An arginine on a strand, its positively charged side chain close to a glutamate on the neighbouring stretch of the site, marked the patch of the DUF4911 domain-containing protein from Sandaracinus amylolyticus that this antibody Fv addressed. Every structure and binding outcome here was predicted by computer, and none was measured.

Target: MSDTTDGASHVPLGEGLVVRRLRMQPSDIVRLRGILAGYDGLASAHGDRTGVVVLVTTTDREAELDEWLEDVAREIALEVIAE

Starting Fv: VH: DVQLQESGPSLVKPSQTLSLTCSVTGDSIRYKALSWIRKFPGNRLEYMGYVSYVDTTYYNPSLKSRISITRDTSKNQYYLDLNSVTTEDTATYYCANIFLEYWGQGTLVTVSA VL: DIVLTQSPATLSVTPGNSVSLSCRASQSVDTNLHWYQQKSHESPRLLIKFASFLESGIPSRFSGSGSGTDFTLSINSVETEDFGMYFCQQNINRPYTFGGGTKLEIK

A model of the two together, with the target as the first chain:
């Protein structure tokens, strides 16, 4: 365990965040955010105009996020970006 | 980078099942999705369907229950089965990523008695 | 299904001249309209995505415009390697559909 902060911000413990990177049609980002809004704080979603979406949650919700993402993948044509 | 290569028979008899493989190199398909497209004589393109990385499928209603798209992540391959073919299924068949950005080279399948 | 109608079916041009190819959709596709080139014995090649964004590696003489139902692919100063088939494709609604194509040929 180590503190990685520079003093201006505190990153939750380095193992405390889970990140998933997705690719979808840019127009589907609105749909994804609408679906996510129904899941009371499950993750934050940060999309760009190229169709890349970054989902961020906490480690204790990783399994829930992955289950949610599998359900979303049944409705939205998307891929998960490795690395 | 990622490369797609279609393979399978070039001749299929009417009423049989057309079975094609799309082999993927340069990346794992574990989190990828893939589309099948065909081009008929006369330059008409038809989107056939896709399989998602959670194995959920979408099929063009024009193909109804005749089409099946599957994958095997251990072989890094996708598959197309089209049942009960007729001469109207003669076409060049392509696999492409789900965003239709990169395509295999295509394989001509002739359906003939 | 959304029908994409391309015109003209065949377009003859002398190299060095400019051309425009039309794609008209039967209902709005917003900007979810993409252009492909297919030369003899090759696979389709993405040229323009989302009506107007040039794909990486495509020469700047290609450009696209339009939204809704009317779309244009423009080729400034056609080169001999540009001859072949051109298709538009929509992905706003399933099933995704292609236009019937425009053949660009030497005059």
């Amino acid at each position: 365990m180590s503190d990685t902060t520079d003093g201006a911000s505190h990153v939750p413990l380095g193992e405390g965040l889970v990140v998933r990177r997705l690719r979808m049609q840019p127009s589907d980002i609105v749909r994804l955010r609408g679906i996510l809004a129904g899941y009371d704080g499950l993750a934050s979603a940060h999309g760009d105009r190229t169709g890349v979406v970054v989902l961020v949650t906490t480690t204790d919700r990783e399994a829930e996020l992955d289950e949610w993402l599998e359900d979303v993948a049944r409705e939205i044509a998307l891929e998960v970006i490795a690395e | 980078d990622v490369q797609l290569q279609e393979s399978g028979p070039s001749l299929v008899k009417p009423s049989q099942t057309l079975s094609l493989t799309c082999s993927v190199t340069g990346d794992s398909i574990r989190y990828k999705a893939l589309s099948w497209i065909r081009k008929f004589p006369g330059n008409r393109l038809e989107y056939m369907g896709y399989v998602s990385y959670v194995d959920t499928t979408y099929y063009n209603p024009s193909l109804k229950s005749r089409i099946s798209i599957t994958r095997d992540t251990s072989k890094n391959q996708y598959y197309l089965d089209l049942n009960s073919v007729t001469t109207e299924d003669t076409a060049t068949y392509y696999c492409a990523n789900i965003f239709l950005e990169y395509w295999g080279q295509g394989t001509l399948v002739t359906v003939s008695a | 299904d959304i029908v994409l109608t391309q015109s003209p079916a065949t377009l003859s041009v002398t190299p060095g001249n400019s051309v425009s190819l039309s794609c008209r959709a039967s209902q709005s596709v917003d900007t979810n309209l993409h252009w492909y080139q297919q030369k003899s014995h090759e696979s389709p090649r993405l040229l323009i995505k989302f009506a107007s964004f040039l794909e990486s590696g495509i020469p700047s003489r290609f450009s696209g415009s339009g939204s809704g139902t009317d779309f244009t692919l423009s080729i400034n100063s056609v080169e001999t390697e540009d001859f072949g088939m051109y298709f538009c494709q929509q992905n706003i609604n399933r099933p995704y559909t292609f236009g019937g194509g425009t053949k660009l040929e030497i005059k």

HC and LC denote the binder's heavy and light chains, each numbered sequentially. The parent sequence is the best design at any given step.

## Step 1: HC Glu101

Histidine was put in place of HC Glu101, a CDR-H3 residue that formed a salt bridge with target Arg23. Compared with the parent sequence, the mutant showed a large loss of predicted affinity. It had no reliable pose, probably because mostly neutral histidine could not replace the charge pairing.

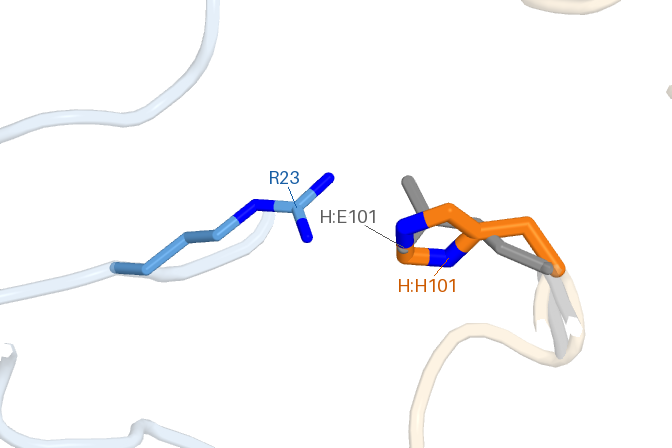
Histidine (orange) in place of HC Glu101 (gray), overlaid on the parent's pose beside target Arg23 (blue). Each close-up shows one of several predicted models, with close polar atoms joined by dashes; a bond that most other predictions lack is treated as absent in the text.

## Step 2: HC Val54 and LC Phe53

This step combined phenylalanine in place of HC Val54 with arginine in place of LC Phe53. In CDR-H2, Val54 lay against target helix residues Glu70, Ala73 and Arg74, while Phe53 in CDR-L2 grazed target Arg49. With both mutations, the modelled complex weakened.

Phe54 moved to target Leu69 and Glu70, and HC Tyr53 lost target Ala73 and Leu78. LC Arg53 only brushed Arg49. Crowding at the helix was plausible, but neither mutation could be blamed alone.

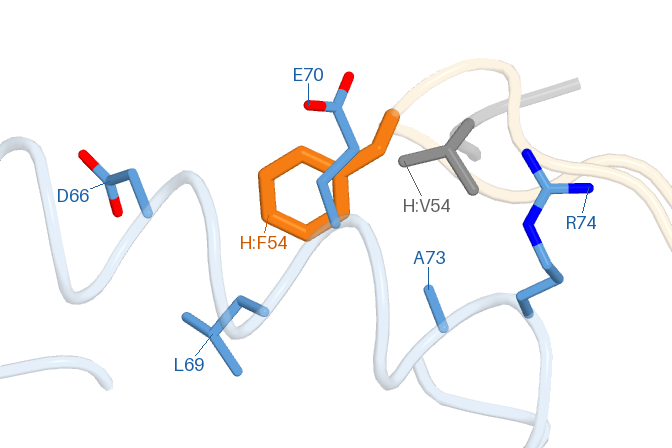
Phenylalanine in place of HC Val54, with target Leu69, Glu70, Ala73 and Arg74.

## Step 3: LC Phe53

Methionine in place of LC Phe53 replaced the ring skimming target Arg49. It was predicted to bind about as well as the parent sequence. The flexible chain settled against target Arg49 and Thr50, but these loop contacts apparently added little.

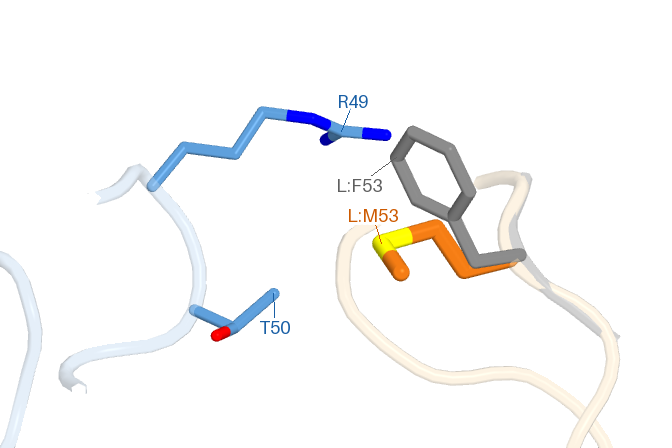
Methionine in place of LC Phe53 near target Arg49 and Thr50, with the parent overlaid on the new pose.

## Step 4: HC Tyr31

Phenylalanine went in place of HC Tyr31, which rested on target Val80 and joined it in a backbone-to-backbone hydrogen bond from CDR-H1. Predicted affinity was essentially unchanged. Both contacts survived, suggesting that the hydroxyl was dispensable.

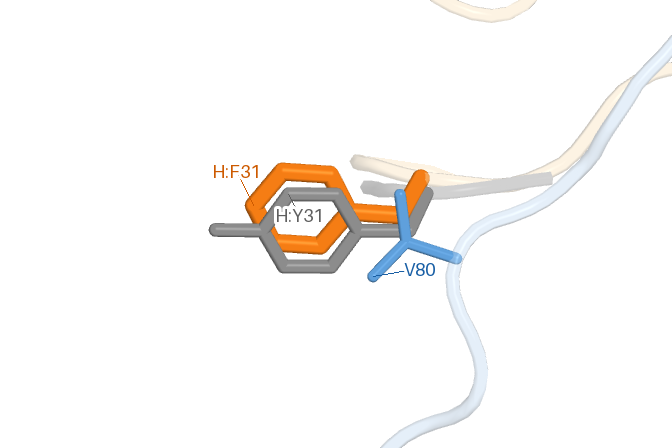
Phenylalanine in place of HC Tyr31, beside target Val80.

## Step 5: LC Thr31 and Asn91

Aspartate in place of LC Thr31 came together with serine in place of LC Asn91. Thr31, in CDR-L1, had no stable target contact, and Asn91, in CDR-L3, hydrogen-bonded to target Gln25. The pair strengthened the modelled complex and became the parent sequence.

Ser91 kept the hydrogen bond and Asp31 found no consistent partner, so the contacts left the gain unexplained.

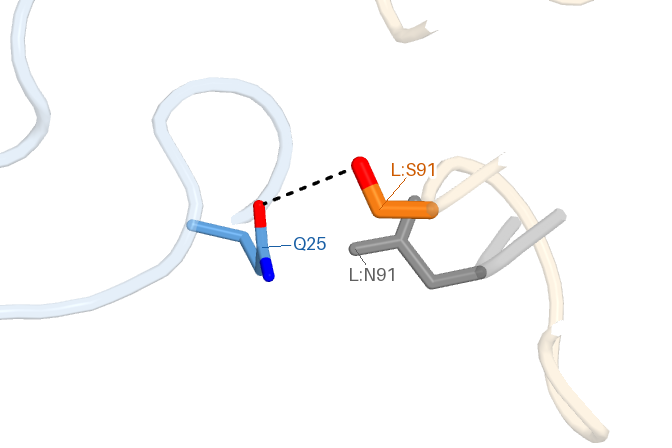
Serine in place of LC Asn91, beside target Gln25.

## Step 6: HC Val54

Tyrosine was tried in place of HC Val54, the small residue against the target helix. It was predicted to bind worse than the parent sequence. Tyr54 touched target Leu69, Glu70 and Ala73, while HC Tyr53 again lost Ala73 and Leu78. The ring seemed to displace its neighbour.

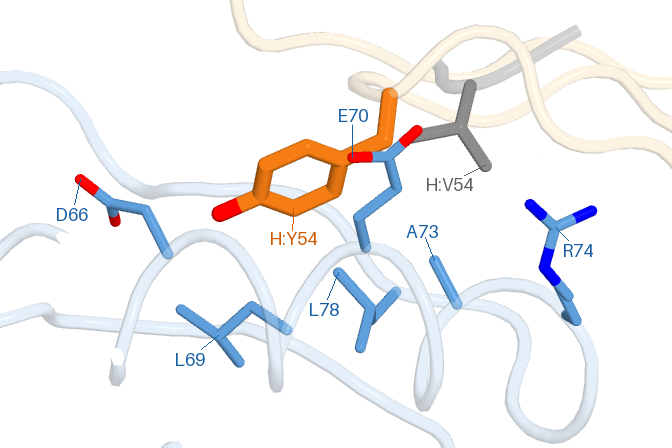
Tyrosine in place of HC Val54, with target Leu69, Glu70, Ala73, Arg74 and Leu78.

## Step 7: HC Val54

Tryptophan in place of HC Val54 put a larger ring where valine met target Glu70, Ala73 and Arg74. The binder lost predicted affinity relative to the parent sequence.

Trp54 spread across target Leu69, Glu70, Ala73, Leu78 and Val80, but the pose shifted. HC Tyr53 lost the same partners, and HC Lys32 left target Glu79. Aromatic bulk here apparently cost more than it added.

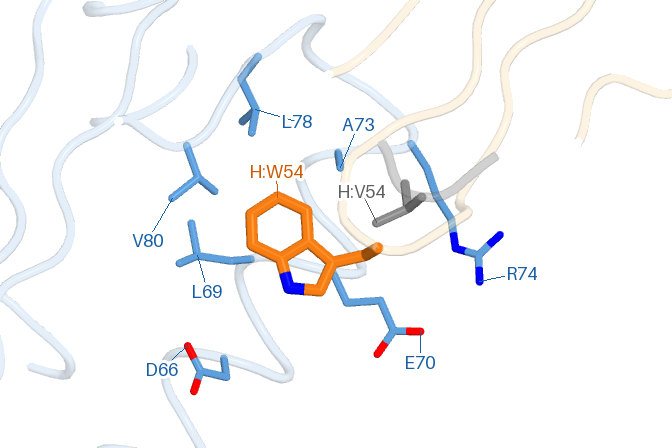
Tryptophan in place of HC Val54, with target Leu69, Glu70, Ala73, Leu78 and Val80.

## Step 8: LC Ser91

Asparagine returned in place of LC Ser91, the hydrogen-bond partner of target Gln25, while LC Asp31 stayed. The reversion weakened the computed complex. Asn91 made the same bond and also pressed against Gln25. Serine therefore helped in this background, perhaps by fitting more easily.

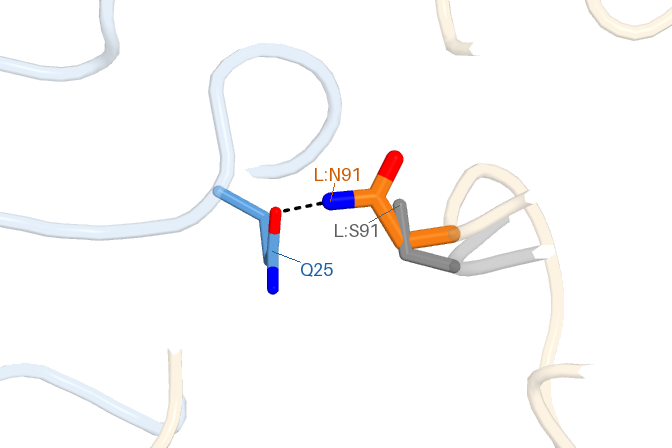
Asparagine in place of LC Ser91, beside target Gln25.

## Step 9: LC Phe53

Leucine was put in place of LC Phe53, which in this parent sequence leaned on target Arg49. The two were predicted to bind about equally well. Leu53 held no lasting contact, again suggesting that packing here mattered little.

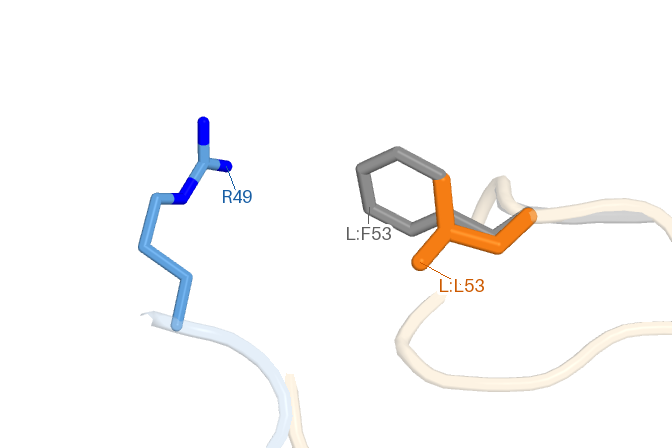
Leucine in place of LC Phe53, near target Arg49.

## Step 10: LC Phe50

Glutamine in place of LC Phe50 removed a CDR-L2 ring lying on target Pro26. The binder gained predicted affinity and became the parent sequence.

Gln50 scarcely reached Pro26. HC Ile98 picked up target Leu78, and LC Lys49 came near the similarly charged target Arg23. A slimmer, polar side chain may have let the Fv settle better, though the contacts gave no clear reason.

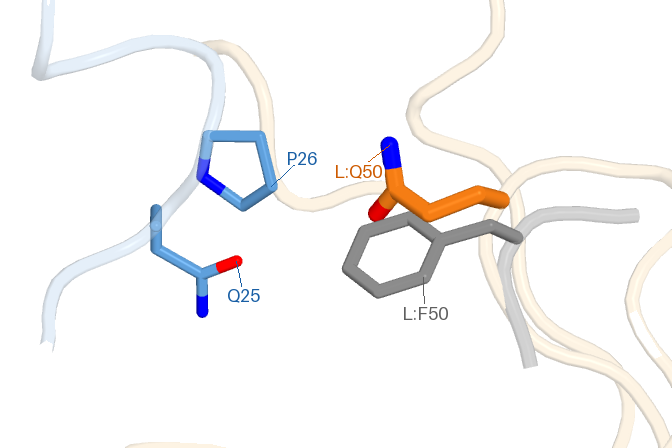
Glutamine in place of LC Phe50, with target Gln25 and Pro26.

## Step 11: LC Lys49

Arginine went in place of LC Lys49, a framework residue close to target Arg23. The modelled complex held about as before. Arg49 of the LC remained near Arg23, presumably preserving any repulsion.

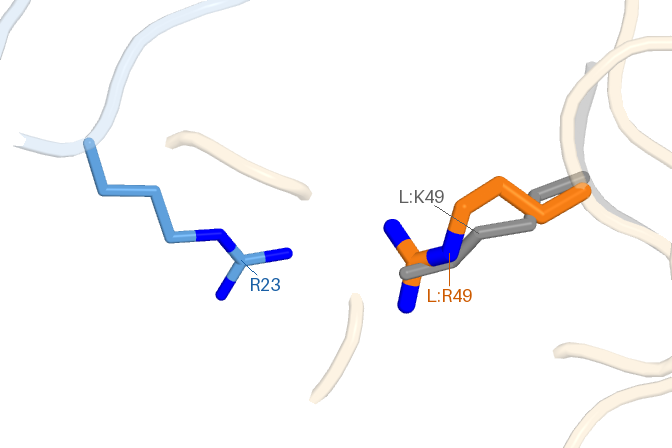
Arginine in place of LC Lys49, near target Arg23.

## Step 12: HC Glu101

Tryptophan was tried in place of HC Glu101, the salt-bridge partner of target Arg23. It was predicted to bind far worse than the parent sequence. As with histidine, no dependable pose emerged. Both replacements added a ring and removed the negative charge, the likelier cause.

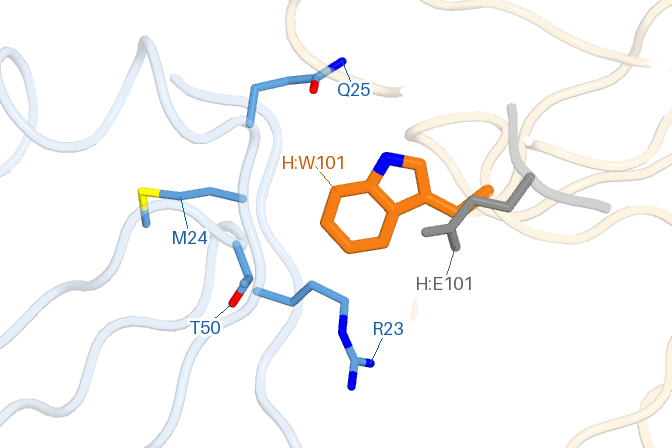
Tryptophan in place of HC Glu101, with target Arg23, Met24, Gln25 and Thr50.

## Step 13: HC Lys32

Leucine in place of HC Lys32 changed a CDR-H1 residue that lay against target Glu79. Predicted affinity fell relative to the parent sequence. Leu32 still touched Glu79, so lysine's positive charge may have suited this acidic neighbour even without a salt bridge.

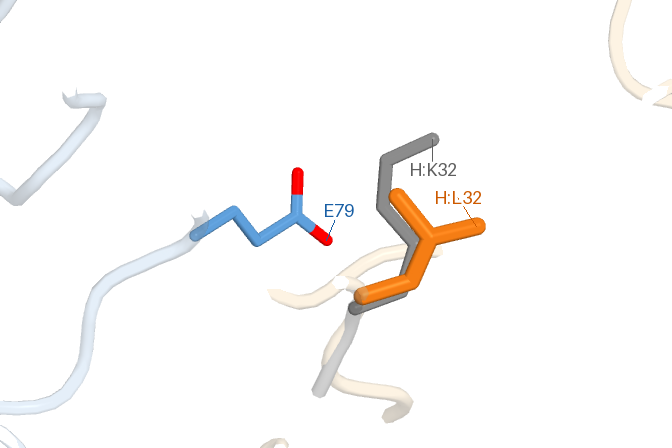
Leucine in place of HC Lys32, beside target Glu79.

## Step 14: HC Ile98

Phenylalanine was put in place of HC Ile98, which contacted target Ala77, Leu78 and Glu79 from CDR-H3. The mutation strengthened the modelled complex and was carried forward.

Phe98 lay against target Gln25 and Ala77. LC Ser91 lost its hydrogen bond to Gln25, and HC Val54 lost target Glu70. The ring may have filled the space between the two target loops well enough to outweigh this.

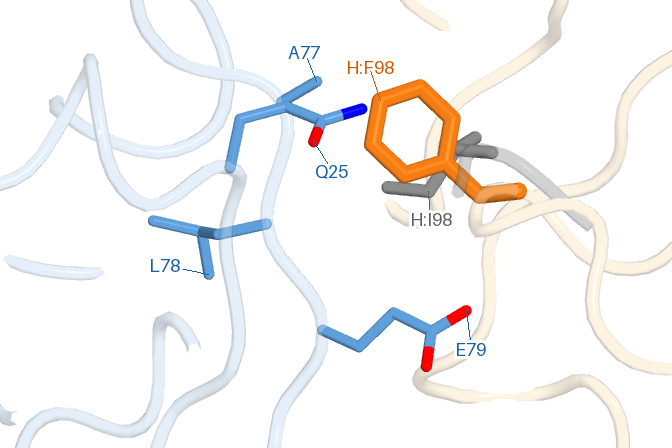
Phenylalanine in place of HC Ile98, with target Gln25, Ala77, Leu78 and Glu79.

## Step 15: HC Ala33

Glutamate went in place of HC Ala33, whose CDR-H1 backbone hydrogen-bonded to target Glu79. It was predicted to bind worse than the parent sequence. Glu33 kept that bond, added one to the backbone of target Leu78, and touched Ala77, Leu78 and Glu79. Confining a negative charge beside Glu79 probably cancelled these gains.

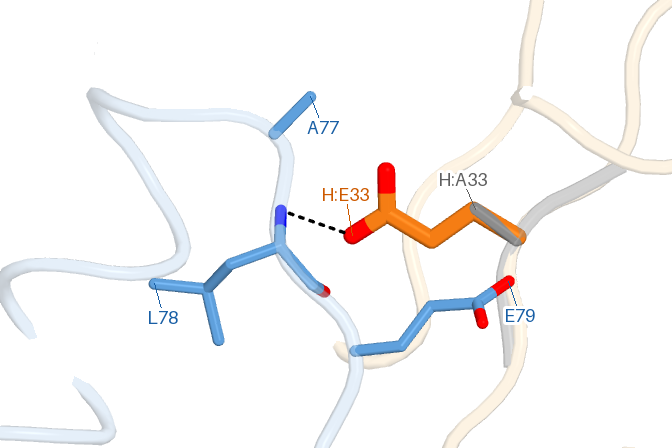
Glutamate in place of HC Ala33, with target Ala77, Leu78 and Glu79.

## Final design

The best design came from step 14. It carried HC Phe98 and LC Asp31, Gln50 and Ser91, and was predicted to bind far better than the starting Fv. In its confidently modelled interface, LC Asp31 formed a salt bridge with target Arg49, and LC Gln50 hydrogen-bonded to that arginine's backbone. Neither contact had appeared when those mutations were introduced.

Final Fv: VH: DVQLQESGPSLVKPSQTLSLTCSVTGDSIRYKALSWIRKFPGNRLEYMGYVSYVDTTYYNPSLKSRISITRDTSKNQYYLDLNSVTTEDTATYYCANFFLEYWGQGTLVTVSA VL: DIVLTQSPATLSVTPGNSVSLSCRASQSVDDNLHWYQQKSHESPRLLIKQASFLESGIPSRFSGSGSGTDFTLSINSVETEDFGMYFCQQSINRPYTFGGGTKLEIK

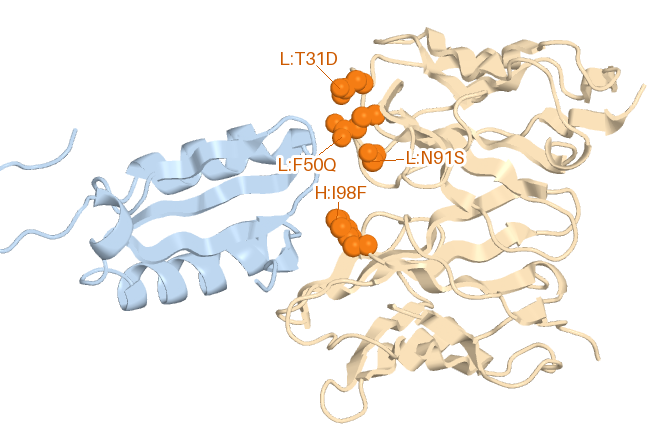
The final complex, with the target pale blue, the binder pale orange and side chains differing from the start as orange spheres.

## What the target wanted

Above all, the predictions favored glutamate at HC 101, paired with target Arg23. Beside it, HC Phe99 covered target Arg23, Met24, Gln25 and Glu79, and an aromatic at HC 98 suited Gln25 and Ala77. Along target Glu79 and Val80, they favored tyrosine or phenylalanine at HC 31, lysine at HC 32 and a small, uncharged residue at HC 33. At the helix, compact HC Val54 left HC Tyr53 room to reach target Ala73, Leu78 and Val80.

On the LC, they favored polar glutamine at 50 and small serine at 91. Aspartate at 31 complemented target Arg49 but was never tested alone, and position 53 accepted several hydrophobic side chains. The changes to avoid were losing the charge at HC 101 or 32, an aromatic at HC 54, and an acid at HC 33.